# Mutating a nanobody against a helix-turn-helix transcriptional regulator

The target was a helix-turn-helix transcriptional regulator from Oscillospiraceae.

Target sequence: MAVCYNKLWKLLIDRGLNKTQLCKEANITTNAMARLGRNEDVRVDVLVKICTVLNCTVDDILEIIPESDLQKRGSQG

Starting nanobody, numbered sequentially along the chain: DVQLQASGGGSVQAGGSLRLSCVASQNIDKFVTMGWYRQVPGSQRERVALIFRKSLNYAGSVEGRFTISRDNAKNSIYLQMNNLKPEDSAVYYCRADSRGSYWGQGTQVTVSS

All structures and binding effects here were predicted from computer models, and none was measured.

## 1. R99F

With R99F, the binder was predicted to grip the target more loosely than the parent sequence (the best design so far) did. Arg99, in CDR3, had formed a salt bridge with target Asp60, which an uncharged phenyl ring cannot do. That may explain the loss, although the candidate could not be placed reliably.

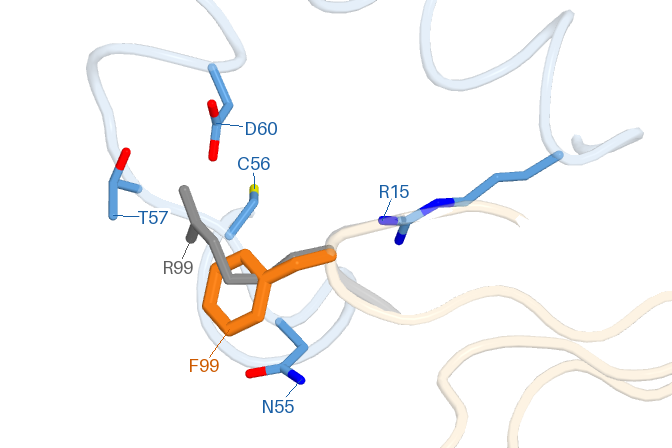
R99F beside target Arg15, Asn55, Thr57 and Asp60, with the old side chain gray, the new one orange and target residues blue. Here and below, any dashes link polar atoms that lie close in one sampled model; the text counts only contacts that most of the models share.

## 2. F52L and R99A

F52L with R99A brought a large loss in predicted affinity. Phe52, in CDR2, had lain against target Leu17, Gln21, Glu25, Val53 and Leu54. Leucine offers that partly hydrophobic patch less surface, and alanine cannot bridge to target Asp60. With no dependable model of the complex, either could have been responsible.

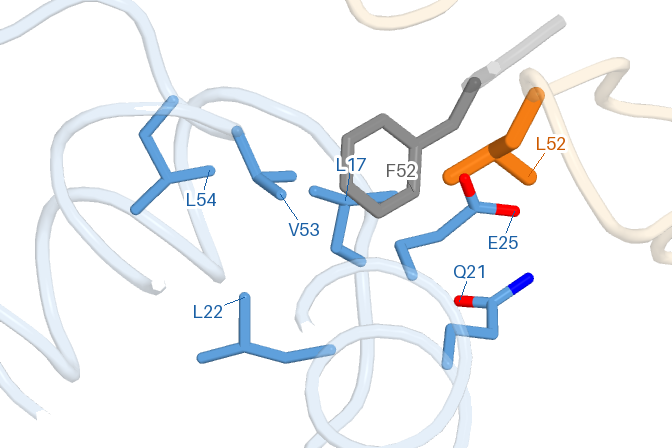
F52L among target Leu17, Gln21, Glu25, Val53 and Leu54.

## 3. V32G and D97T

The computed effect of V32G with D97T was strongly negative, and the binding mode was uncertain. Val32, in CDR1, had rested against target Leu54 and Asn55, while Asp97, in CDR3, only grazed target Arg15. Removing both a hydrophobic side chain and a negative charge near an arginine plausibly hurt.

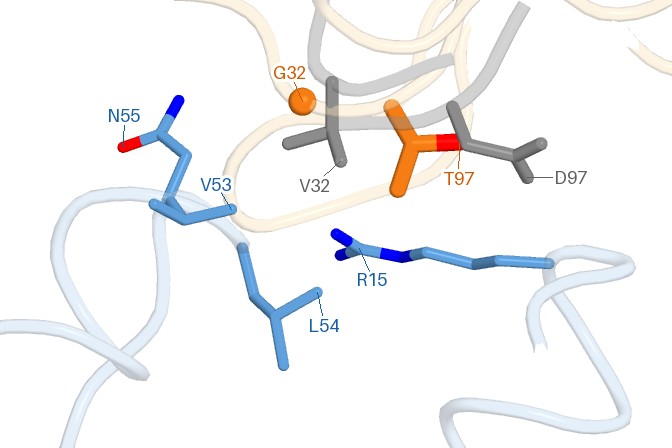
V32G and D97T with target Arg15, Val53, Leu54 and Asn55.

## 4. V32L and S55P

Once V32L and S55P were made, the predicted grip was far looser, with no trustworthy orientation. Ser55, in CDR2, had hydrogen-bonded to target Glu25 through both backbone and side chain, and proline has neither an amide hydrogen nor a hydroxyl. The larger Leu32 may also have crowded target Leu54.

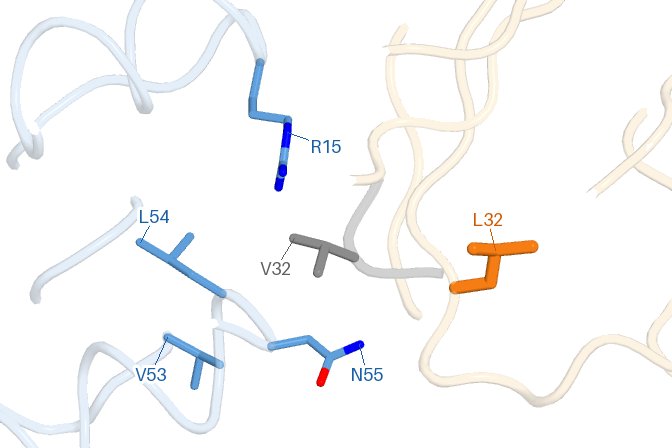
V32L laid onto the parent's pose, near target Val53, Leu54 and Asn55.

## 5. T33I and S98Y

Combining T33I and S98Y lowered the predicted affinity. Thr33, in CDR1, had sat against target Leu17, and the backbone of Ser98, in CDR3, had hydrogen-bonded to target Arg15. Both replacements added bulk, perhaps too much, but the model was too uncertain to show a clash.

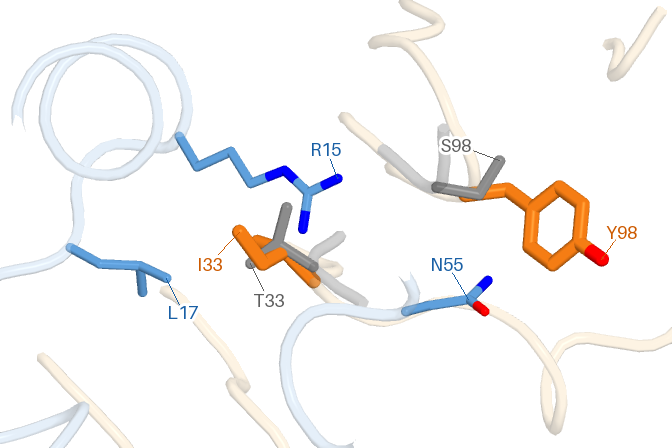
T33I and S98Y with target Arg15, Leu17 and Asn55.

## 6. L50E and D97Y

L50E with D97Y was computed to be very unfavorable for binding and gave no convincing complex. Leu50, in CDR2, had covered Gly16 in a target loop, where a glutamate might be partly buried without a compensating charge. Tyr97 also put a bulky neutral ring in place of the acid near target Arg15.

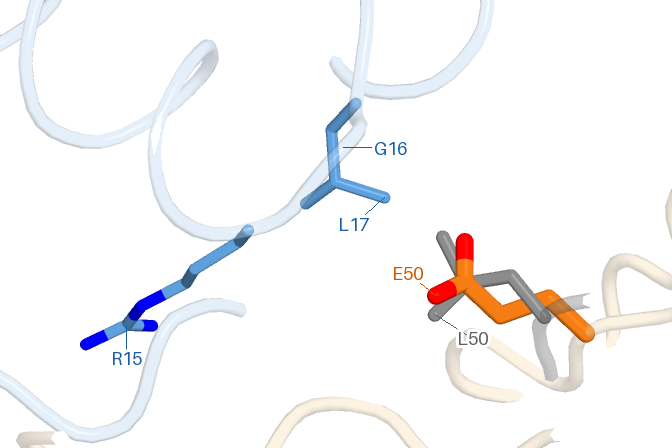
L50E near target Arg15, Gly16 and Leu17.

## 7. S55K and R99K

After S55K and R99K, the binder was expected to hold the target more loosely. Lysine might in principle pair with target Glu25 or Asp60, but no reliable pose emerged to support either pairing. Disturbing the hydrogen bonds of Ser55 or the salt bridge of Arg99 could have been the cost.

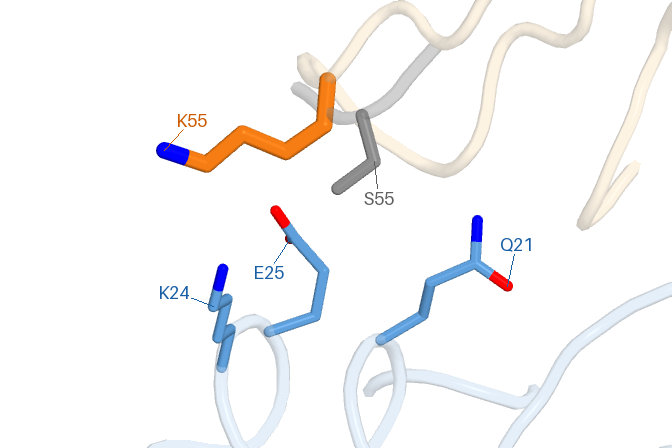
S55K beside target Gln21, Lys24 and Glu25.

## 8. R53K and S55Y

R53K with S55Y produced a gain in predicted affinity, and this candidate became the parent sequence. In CDR2, Lys53 still leaned on target Glu25 but lacked the arginine's salt bridge to it and its contact with target Val53. Tyr55 gave up the serine's hydrogen bonds and lay along the target helix at Gln21 and Glu25.

Elsewhere, Ser98 gained a hydrogen bond to target Asn55, and Phe52 left target Leu54. Broader coverage of the helix may have outweighed the lost polar contacts, though neither mutation could be credited alone.

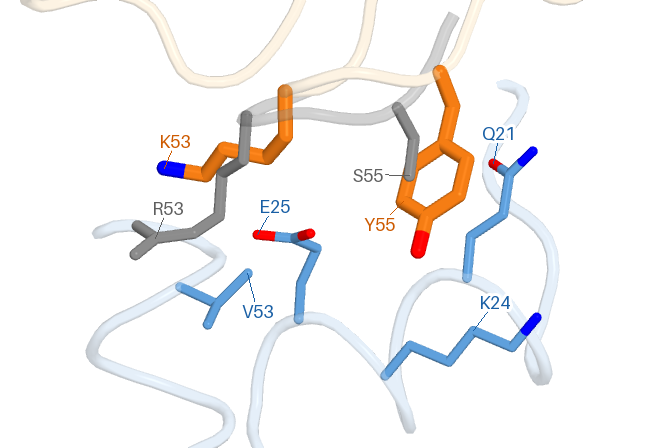
S55Y and R53K with target Gln21, Lys24, Glu25 and Val53.

## 9. R99K

Computed against the new parent, R99K alone was flat for binding and was not kept. Arg99 by now only skimmed the target around Asn55 and Asp60, without a salt bridge, and Lys99 just brushed target Asn55. Exchanging one basic side chain for another at so loose a contact apparently mattered little.

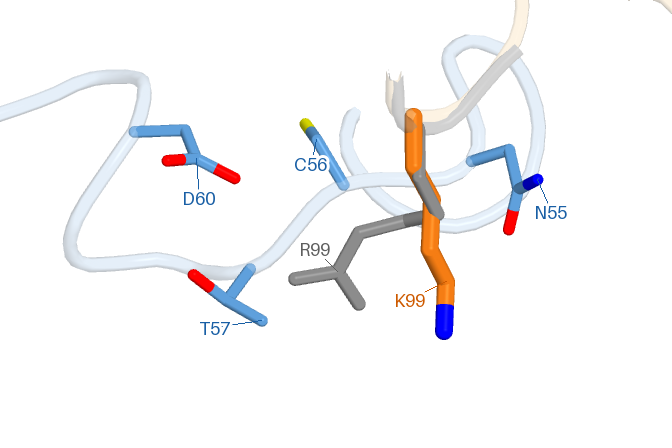
R99K near target Asn55, Cys56, Thr57 and Asp60.

## 10. L50V

Once L50V was made, the binder was predicted to grip more tightly, and the mutation was carried forward. Valine lost the leucine's packing against target Gly16 and only grazed target Arg15, but hydrogen bonds appeared around it. Framework Tyr37 reached the backbone of target Asp14, CDR2 Asn57 the backbone of target Gly16, and Tyr55 reached target Glu25. The shorter side chain probably let these neighbors settle into better positions.

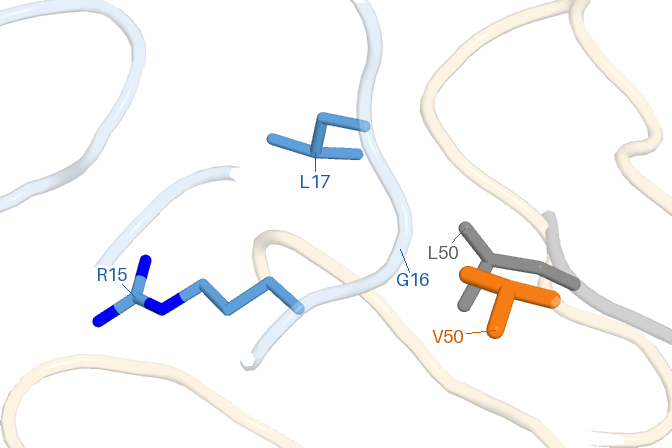
L50V beside target Arg15, Gly16 and Leu17.

## 11. Y55N

Y55N left the predicted affinity essentially unchanged, so the parent stayed. Like the tyrosine, the binder's Asn55 touched target Gln21 and hydrogen-bonded to Glu25, although it lost the packing against Glu25. Framework Arg47 also dropped a hydrogen bond to the backbone of target Ile13. An aromatic ring therefore seemed dispensable at position 55.

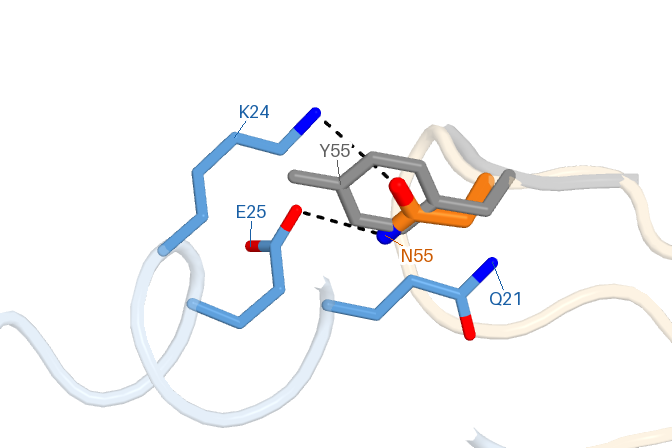
Y55N with target Gln21, Lys24 and Glu25.

## 12. T33E

The computed outcome for T33E was sharply negative, and the binder found no well-defined placement. Thr33 had nestled against target Leu17. A longer, charged side chain probably suited that hydrophobic contact poorly, and the earlier loss with isoleucine was consistent with limited room.

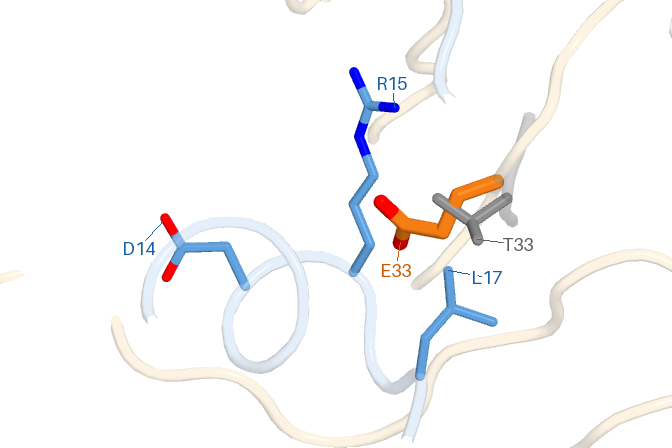
T33E near target Asp14, Arg15 and Leu17.

## 13. R95K and G100N

With R95K and G100N, both in CDR3, the predicted grip tightened, giving a new parent sequence. Arg95 had by then formed a salt bridge with target Asp14, whereas Lys95 hydrogen-bonded to that residue's backbone. Neither Gly100 nor Asn100 engaged the target consistently, and Arg47 lost its bond to the backbone of target Ile13. These contacts did not explain the gain.

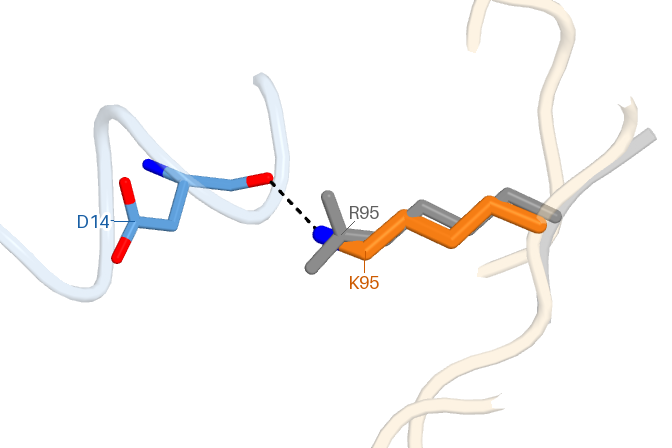
R95K beside target Asp14.

## 14. V50L and Y55S

V50L with Y55S, restoring the starting residues, caused a steep fall in predicted affinity. Leu50 brushed target Leu17 and Gln21 as well as Arg15 and Gly16. Ser55 recovered its original hydrogen bonds to target Glu25 but did not reach Gln21. Phe52 regained target Leu54, and Lys53 met target Val53.

However, Tyr37, Asn57 and Ser98 lost their hydrogen bonds to target Asp14, Gly16 and Asn55, respectively. The binder seemed to have slipped back toward its original seating, suggesting that those bonds were worth more than the recovered contacts.

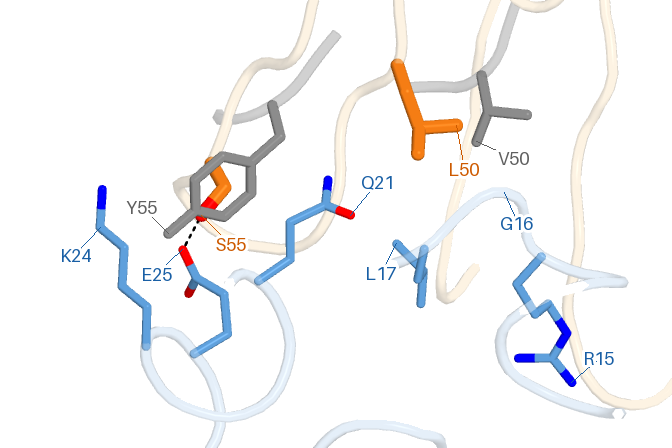
Y55S and V50L with target Arg15, Gly16, Leu17, Gln21, Lys24 and Glu25.

## 15. Y55L and S98G

Y55L with S98G was computed to weaken binding. Leu55 lay against target Gln21, Lys24 and Glu25 but could not hydrogen-bond to the glutamate. Gly98 kept the backbone bond to target Arg15 and lost the bond to target Asn55. Extra packing, including binder Asn57 against target Gln21, apparently did not make up for the missing hydroxyls.

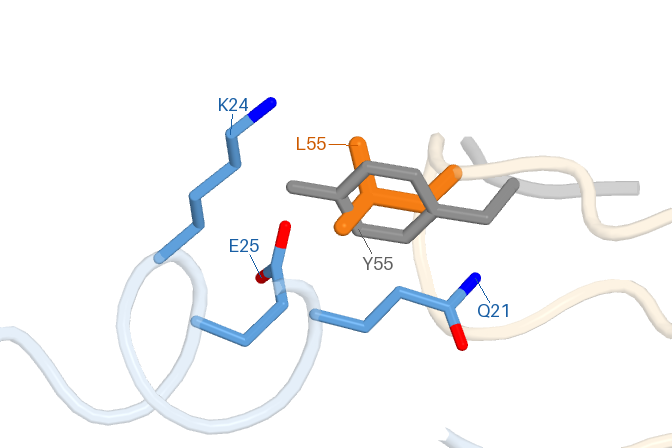
Y55L along target Gln21, Lys24 and Glu25.

## 16. K53G and K54I

Once K53G and K54I were made in CDR2, the binder was expected to grip far more loosely. Gly53 lost the lysine's contact with target Glu25, Ile54 merely grazed that residue as Lys54 had, and Tyr55 lost its hydrogen bond to it. Removing positive charge beside the glutamate was a likely cause, as was a more flexible loop.

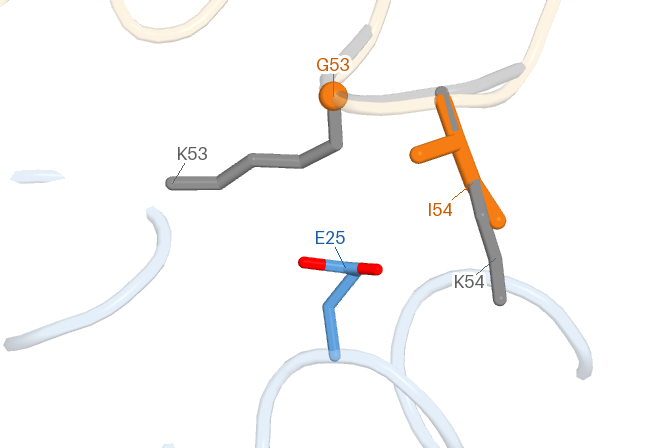
K53G and K54I beside target Glu25.

## The final design

Candidate 13 was the best overall, carrying L50V, R53K, S55Y, R95K and G100N. It was predicted to bind far better than the starting nanobody, with moderate confidence in the modelled interface.

Final sequence: DVQLQASGGGSVQAGGSLRLSCVASQNIDKFVTMGWYRQVPGSQRERVAVIFKKYLNYAGSVEGRFTISRDNAKNSIYLQMNNLKPEDSAVYYCKADSRNSYWGQGTQVTVSS

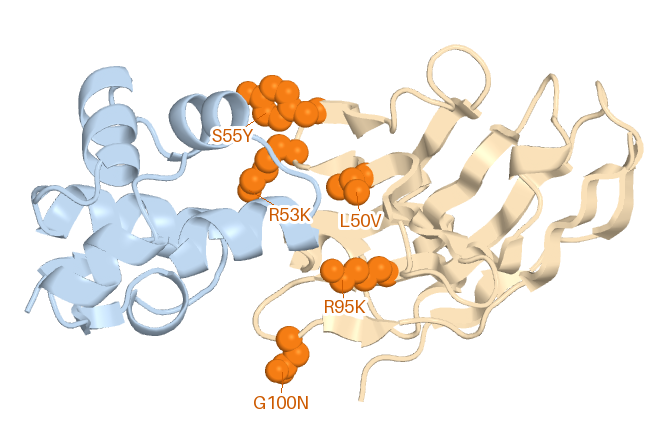
The final complex, with the target pale blue, the binder pale orange and side chains differing from the start shown as orange spheres.

## What this target wants

The predictions favored a compact hydrophobic center: binder Phe52 across target Leu17, Gln21, Glu25 and Val53, Val32 against target Leu54, and a small, uncharged Thr33 against target Leu17. At position 50 they preferred valine to leucine, apparently because it let Tyr37 and Asn57 hydrogen-bond to the target backbone at Asp14 and Gly16.

Near target Glu25, they favored basic residues at binder positions 53 and 54, and a neutral polar residue at 55 able to reach target Gln21, with tyrosine and asparagine about equal. In CDR3, the best model had Lys95 at the backbone of target Asp14, Asp97 against target Arg15, and Ser98 bonded to target Arg15 and Asn55. Position 99 accepted arginine or lysine once its salt bridge had gone.

The clearest things to avoid were glutamate at 33 and phenylalanine at 99, each computed to be harmful alone. Resizing Val32 or Ser98, shrinking Phe52, replacing Asp97, placing an acid at 50 or proline at 55, and removing the CDR2 lysines were also disfavored, though only in paired mutations.